The binder covers a surface of the quinol monooxygenase YgiN where exposed strands lie beside helices, mixing hydrophobic side chains, lysines and accessible backbone groups.

Target sequence: MALSTEQAFSQPKPQLVRMAQIVVDPAQLEAYNAALKEEIDASIRLEPGVLTLYAMSEKDNPTHITILEIYADSAAYKAHIQTPHFLKYKTGTKDMVTSLKLVETVPLIPGMKIKE

The starting design is a helical minibinder of 76 residues: NKKLKKIKKELKDLLFKAQMAYYKSGVEPSKELKKYLKKLNKFAEKFFSGNLSEKEKKEQFNYYYSEFKKIEKKLQ

Structure prediction before any mutation:
């Protein structure tokens, strides 16, 4: 059973890429942004499997935040959500977040890197 | 007033619990949980934007609270 050329392109476990789309209570936006920064700084410093947490807000609607999240694999993601810094962030901001959507994605170009 | 402030707090707690259940589901959250959170997000948007009466806020909150309890039992 020879497999086609499509099997040569098969990659068993690409990076896990997600977007978190978050709406924040405007009265608490400054505190939320500070907590988010602390969480992201810790994640990048302490977790080699967290490849990117790139946070941005809409230019004219700063309470609407998107985080591009790239993990080395699903195991890295599972470890990330169990860390003390992730849990501190989630519990500390629980009263500030009015909407959360986790957008599952398929990377169009596997192995892309954010240039330094 | 105090009653509306309490319901706001309870809705934020419900949102948090649903969000944490979604995170903990890992890479394959159930279709039921995804649909629930999508609807809960829309309700929360209407709740905070003032597009619902106090009666509607209370009734819809009670509905989403009870629906989450059913989902939570399935997740164990």
């Amino acid at each position: 059973m020879a497999l086609s050329t499509e099997q040569a392109f098969s990659q068993p476990k690409p990076q896990l890429v997600r977007m978190a789309q978050i709406v924040v209570d405007p009265a608490q936006l400054e505190a939320y942004n500070a907590a988010l920064k602390e969480e992201i700084d810790a994640s990048i410093r302490l977790e080699p499997g967290v490849l990117t947490l790139y946070a941005m807000s809409e230019k004219d609607n700063p309470t609407h935040i998107t985080i591009l999240e790239i993990y080395a694999d699903s195991a890295a993601y599972k470890a990330h959500i169990q860390t003390p810094h992730f849990l501190k962030y989630k519990t500390g901001t629980k009263d500030m977040v009015t909407s959360l959507k986790l957008v599952e994605t398929v990377p169009l170009i596997p192995g892309m890197k954010i240039k330094e | 007033n105090k009653k509306l402030k309490k319901i706001k707090k309870e809705l934020k707690d419900l949102l948090f619990k649903a969000q944490m259940a979604y995170y903990k589901s890992g890479v394959e959250p159930s279709k039921e949980l995804k649909k629930y959170l999508k609807k809960l997000n829309k309700f929360a948007e209407k709740f905070f934007s003032g597009n619902l009466s106090e009666k509607e806020k209370k009734e819809q909150f009670n509905y989403y609270y009870s629906e989450f309890k059913k989902i939570e039992k399935k997740l164990q």

All structures and changes in binding described here come from computation, with nothing measured. Each variant is built on and compared with the working design, the best so far, and its mutations are kept only if it comes out ahead. Mutations always refer to the binder.

## Two light contacts on the first helix

What happens with L15→K and K24→I, where the original residues graze the target's T98 and I81, respectively?

Predicted affinity decreases sharply, and the binder has no reliable placement. Such light contacts do little to explain a loss this large.

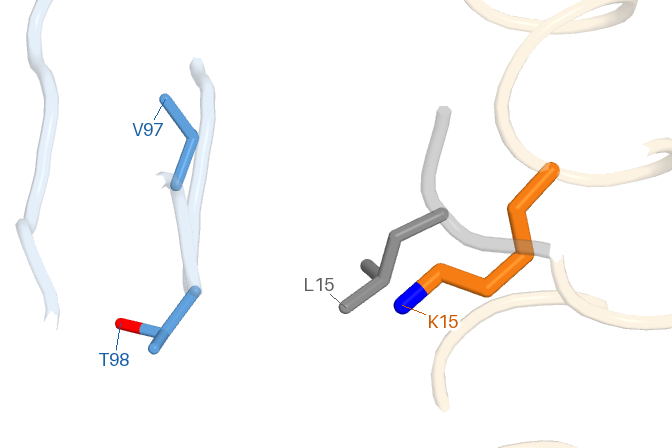
L15→K near target V97 and T98, with the old side chain gray, the new one orange and target residues blue. Only one of the repeated predictions is pictured each time, with dashes for its possible hydrogen bonds; only those that persist from model to model count as bonds in the text.

## A larger ring at 23

The binder's Y23 packs against target F86, K90, L100 and L102 and hydrogen-bonds to Y77 through a backbone group. How does Y23→W fare?

It comes out far behind in the prediction, with no dependable pose. The double ring may be too bulky for this enclosed site.

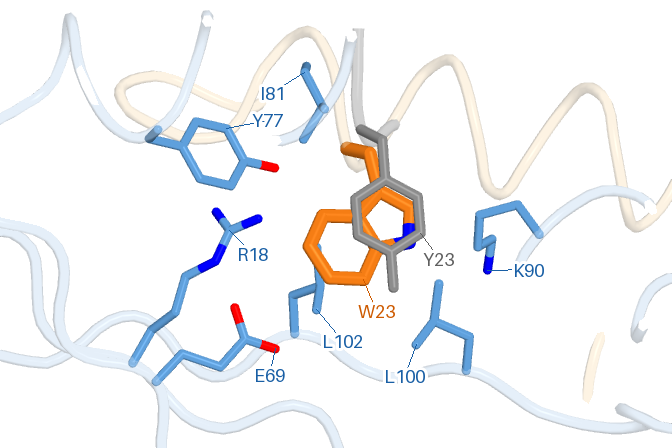
Y23→W among target Y77, I81, K90, L100 and L102.

## An acid beside the strand

What follows from N41→E and K58→S? N41 rests on target S99 and hydrogen-bonds to the L100 backbone, while K58 has no lasting target contact.

The pair is predicted to be tolerated, with no clear change, and is not kept. E41 preserves both contacts and adds a hydrogen bond to S99, while binder V27 leaves target S74. Glutamate seems able to fill asparagine's polar role.

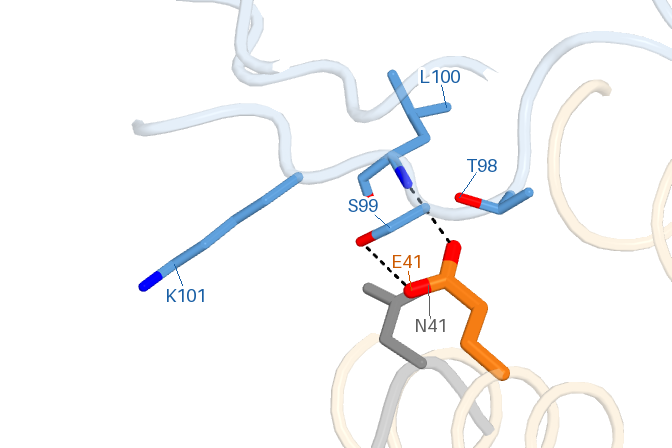
N41→E beside target S99, L100 and K101.

## An amide at 23

What does Y23→N do to the ring's site among target F86, K90, L100 and L102?

The predicted loss is large, and no convincing complex forms. A small polar amide probably leaves this hydrophobic space unfilled. With the tryptophan result, this suggests a need for closely matched size.

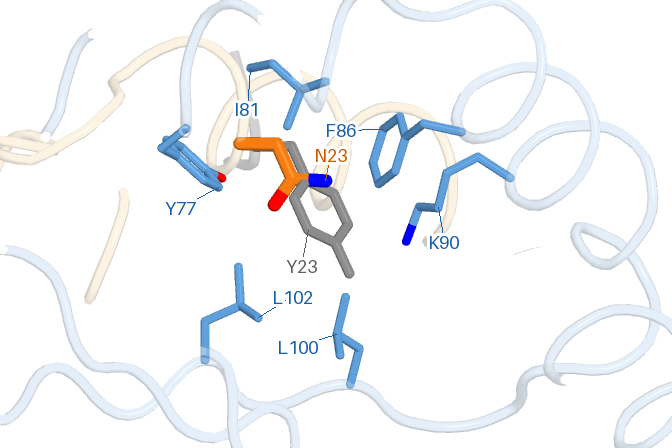
Y23→N among target F86, K90, L100 and L102.

## Changes on two helices

Binder M20 packs on target K90, K24 grazes I81, and N41 meets S99 and the L100 backbone. What comes of M20→D, K24→I and N41→W?

The modelled interaction gets much weaker and the pose becomes uncertain. Lost methionine packing or a bulky ring at a backbone hydrogen bond could be responsible, although K24→I also appeared in an earlier large loss.

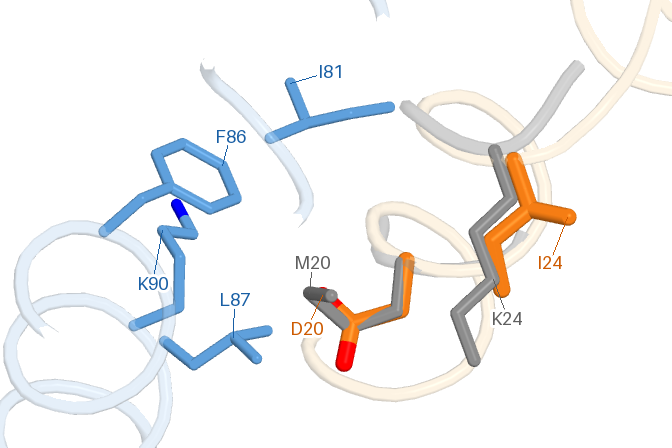
M20→D and K24→I near target I81, F86, L87 and K90, with the variant laid onto the earlier design's pose.

## Around the target's L100

Binder Q19 and Y23 both pack on target L100, and N41 bonds to its backbone. What is the effect of Q19→D, Y23→E and N41→L?

They are predicted to be severely damaging, leaving no trustworthy pose. Placing acids against a hydrophobic patch is probably costly, and leucine has no side-chain hydrogen bond to offer. Their shares cannot be separated.

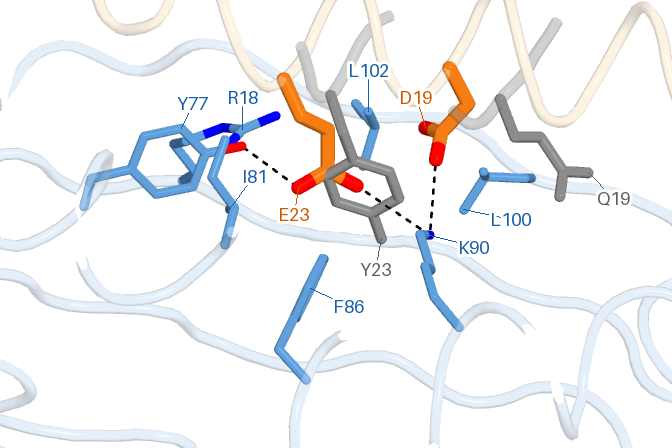
Y23→E and Q19→D near target F86, K90, L100 and L102.

## The first helix and its loop

How do K12→R and G26→W fare, given that K12 lies against target D95 and G26 makes a backbone hydrogen bond with R18?

Predicted affinity decreases, and the binder's position is unresolved. Arginine preserves the charge, so the likelier cause is tryptophan crowding a loop that may need glycine's flexibility.

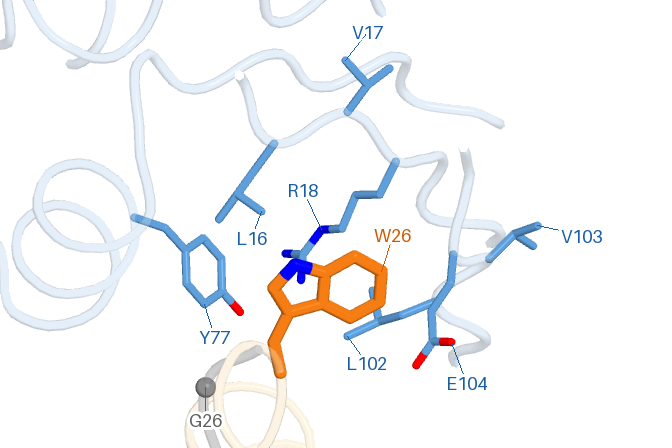
G26→W near target L16, R18, Y77 and L102.

## Two leucines

Binder L15 and L37 only brush target T98 and L100, respectively. What happens with L15→V and L37→T?

The variant falls far behind in the prediction and lacks a credible pose. Both replacements are shorter and branch near the backbone, which helices tend to disfavor, so the binder's own fold may suffer.

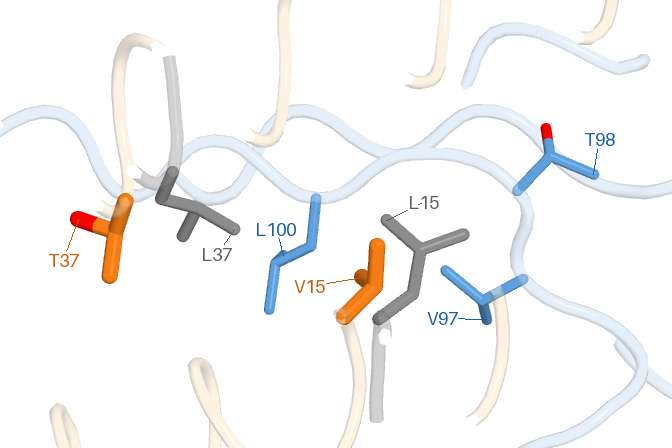
L15→V and L37→T near target V97, T98 and L100.

## Three aromatic positions

What about Y22→W, Y23→F and F48→H? Y22 packs on target L102 and bonds to its backbone, Y23 sits against F86, K90, L100 and L102, and F48 rests on T98.

The result is a predicted loss. W22 and H48 retain their packing, and F23 reaches I81 but leaves L100. The hydrogen bonds of both tyrosines disappear, so the missing hydroxyls may matter, though neither is tested alone.

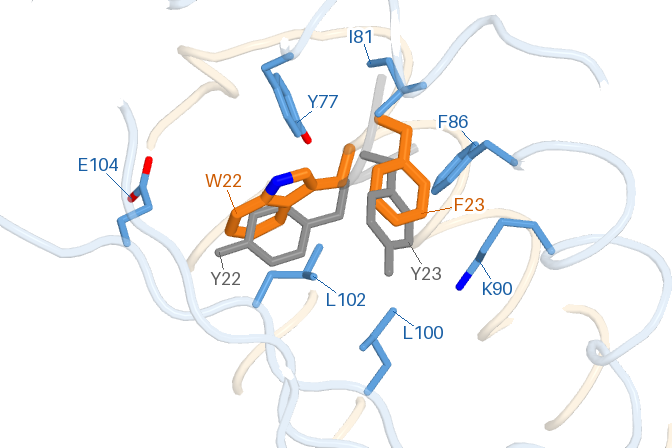
Y23→F and Y22→W near target I81, F86, K90, L100 and L102.

## Along the first helix

Binder F16 lies across target K90, T91 and K94, while Q19 and Y23 share L100. How does the combination F16→M, Q19→D and Y23→F do?

The modelled interaction weakens greatly, with no well-defined pose. F23 allowed a pose in the previous variant, which casts suspicion on losing the flat ring at 16 or adding an acid at 19.

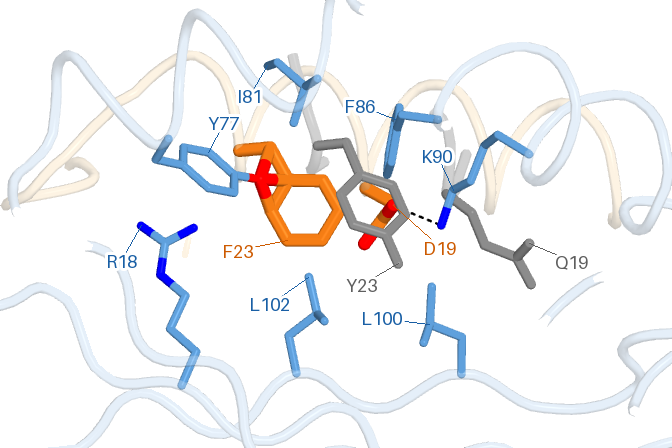
Y23→F and Q19→D near target F86, K90, L100 and L102.

## Proline in the loop

What does V27→P do, where valine touches target L16 and S74?

Predicted affinity increases, and this becomes the working design. P27 keeps L16, trades S74 for Y77 and makes a backbone hydrogen bond with R18. Proline probably steadies the loop in a shape that suits this surface.

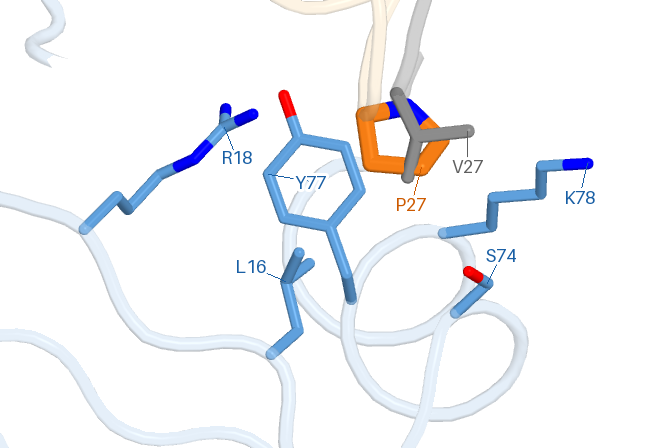
V27→P among target L16, R18, S74 and Y77.

## Neighbors on the second helix

Binder N41 contacts target S99 and the L100 backbone, whereas K42 has no stable partner. What follows from N41→Q and K42→D?

The pair comes out behind in the prediction. Q41 keeps the backbone bond but loses S99, D42 finds no partner, and binder F48 leaves T98. The longer amide may shift the helix, though glutamate of similar length was tolerated.

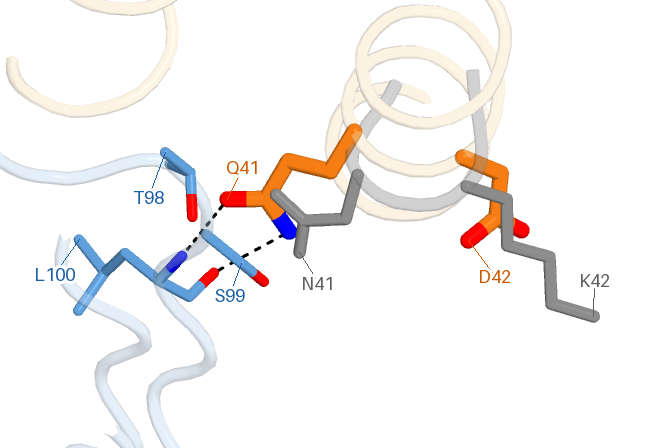
N41→Q and K42→D near target T98, S99 and L100.

## Three scattered sites

In the working design, K9 sits near the like-charged target K94, P29 grazes E104, and N41 bonds to the L100 backbone. What comes of K9→I, P29→N and N41→D?

A large predicted loss follows, with no settled pose. Any relief of repulsion may be outweighed by a looser loop or the missing amide at 41.

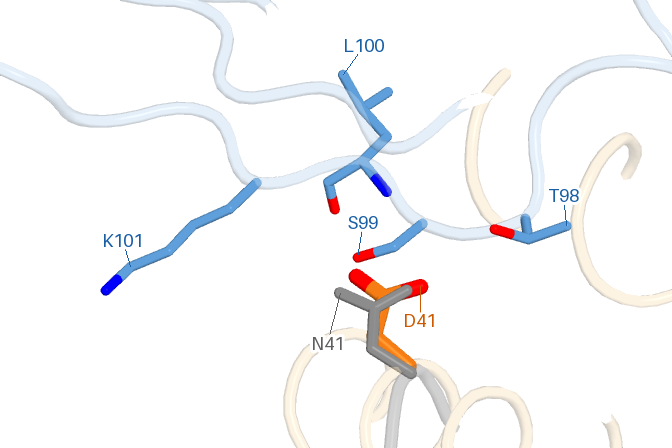
N41→D beside target S99, L100 and K101.

## The second helix's polar face

Binder K38 and K42 make no persistent target contacts, and A44 just reaches T98. How do K38→N, K42→D and A44→S fare?

They are predicted to be advantageous, and all three join the working design. D42 forms a salt bridge with target K101, S44 hydrogen-bonds to the T98 backbone, and binder E45 bonds to S99, although Y23 loses its bond to Y77. Better charge and polar matching probably help together; K42→D brought no gain when paired with Q41.

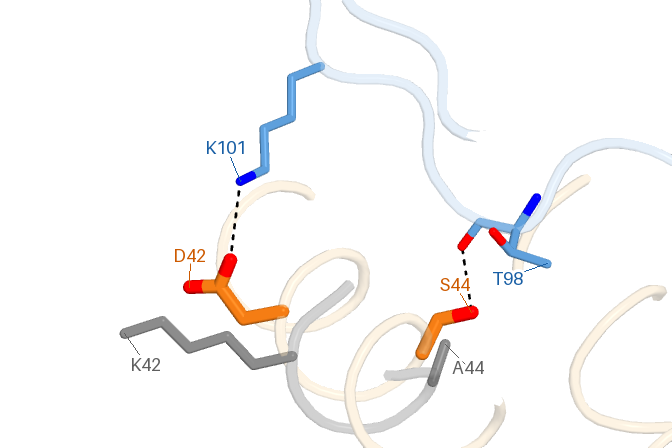
A44→S and K42→D with target T98 and K101.

## A ring at 37

What happens with L37→F and S49→A, when L37 only skims target L100 and S49 has no steady contact?

The modelled interaction gets stronger, and both mutations are kept. F37 packs on L100, and binder Q19 gains a hydrogen bond to K90, while E45 loses a salt bridge with K101. The ring plausibly fills a gap, though alanine may also stabilize the helix.

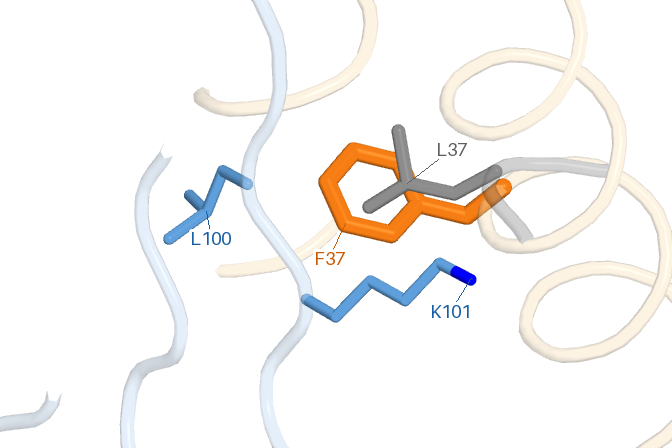
L37→F near target L100 and K101.

## Both ends of the second helix

Of binder L33, F48 and N51, only F48 consistently touches the target, at T98. What is the effect of L33→F, F48→A and N51→Q?

There is a predicted gain, and all three carry forward. A48 only grazes T98, and F33 and Q51 form no lasting target contacts. Binder K12 switches its backbone partner from D95 to V97, and Y23 regains its bond to Y77. The cause is unclear, but the binder may seat differently.

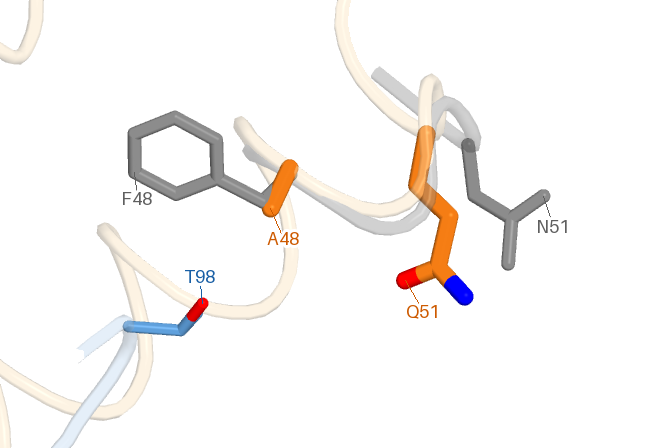
F48→A and N51→Q, shown with target T98.

## Charges and hydrogen bonds

Binder K34 forms a salt bridge with target E104, while N41 and S44 bond to the backbones of L100 and T98. What do K34→E, N41→D and S44→A bring?

Predicted affinity drops steeply. D41 keeps its backbone bond and gains a salt bridge with K101, but E34 and A44 lose their partners, as do the hydrogen bonds from binder K12 to V97 and Q19 to K90. The new charge pair apparently cannot compensate.

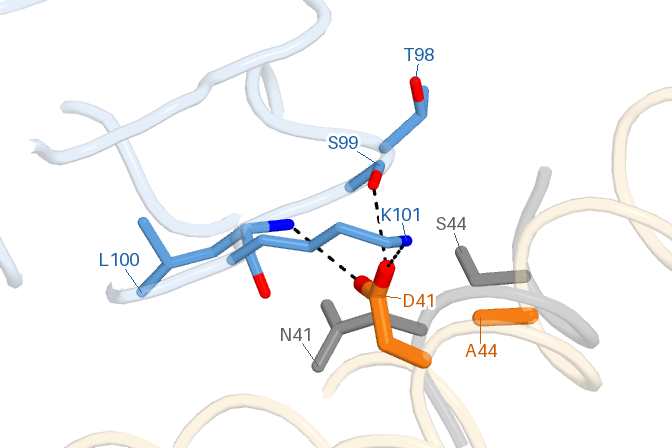
N41→D and S44→A along target T98, S99, L100 and K101.

## Smaller side chains

How do F37→I and S44→G fare, with F37 packed on target L100 and S44 bonded to the T98 backbone?

The prediction puts this variant far behind. I37 loses L100, G44 scarcely reaches T98, and the same K12 and Q19 bonds vanish. Both recent large losses remove S44, suggesting that its hydroxyl matters, although it is never changed alone.

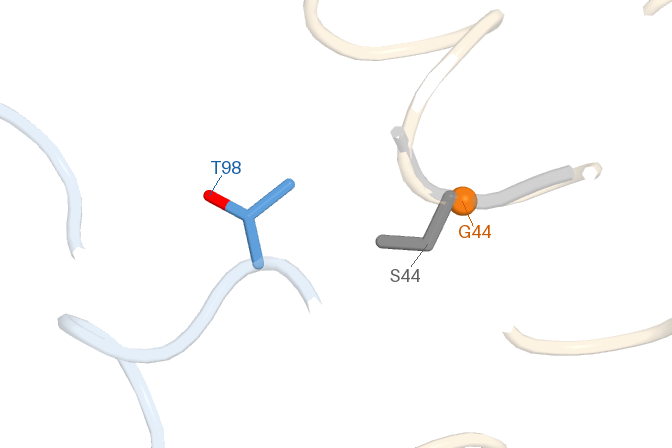
S44→G beside target T98.

## The lysine at 34

What does K34→Q do on its own, given the lysine's salt bridge with target E104?

Predicted affinity is essentially unchanged, so the working design keeps K34. Q34 makes no steady contact, suggesting that the bridge contributes little, perhaps because water competes for the charges.

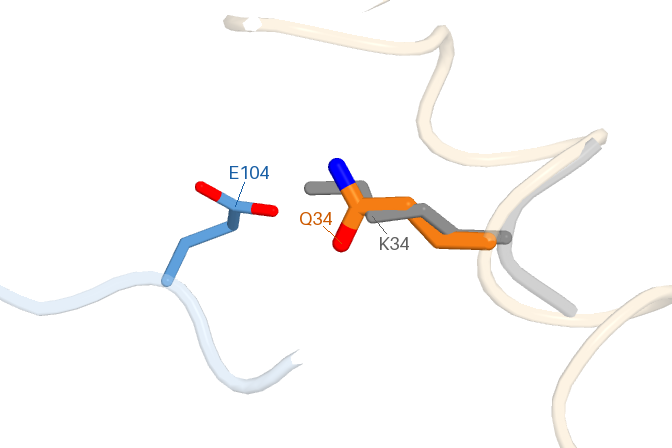
K34→Q near target E104.

## What this target wants

The best design overall carries V27→P, L33→F, L37→F, K38→N, K42→D, A44→S, F48→A, S49→A and N51→Q. It comes out far ahead of the start in the prediction, with a confidently modelled interface.

Final sequence: NKKLKKIKKELKDLLFKAQMAYYKSGPEPSKEFKKYFNKLNDFSEKFAAGQLSEKEKKEQFNYYYSEFKKIEKKLQ

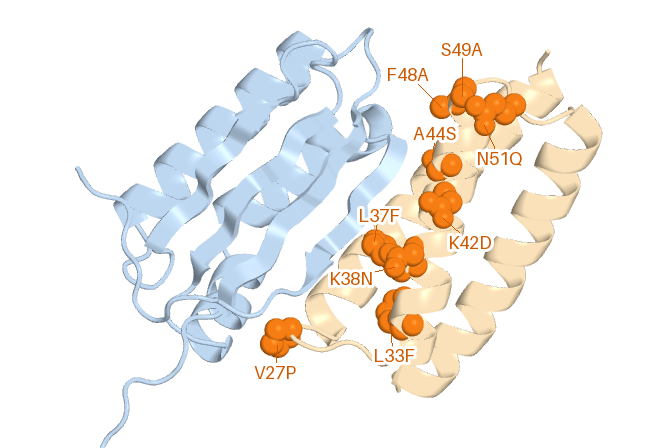
The final complex, with the target pale blue, the binder pale orange and side chains that differ from the start as orange spheres.

The predictions favor tyrosine at binder position 23, nestled among target Y77, I81, F86, K90, L100 and L102, and proline at 27 against L16 and Y77. With less direct evidence, they favor rings at 16 over K90, T91 and K94, at 22 on L102, and at 37 on L100.

Along the target's T98 to K101 stretch, the favored designs offer polar partners: serine at 44 and asparagine at 41 for the backbone, and aspartate at 42 for K101. Glutamate also appears acceptable at 41, while the salt bridge at 34 and the ring at 48 seem dispensable.

The clearest changes to avoid are a bulkier ring or a small polar residue at 23. Combined mutations also argue, less firmly, against acids at 19 and 20, tryptophan at 26, replacing L15 or K24, and removing the hydroxyl at 44.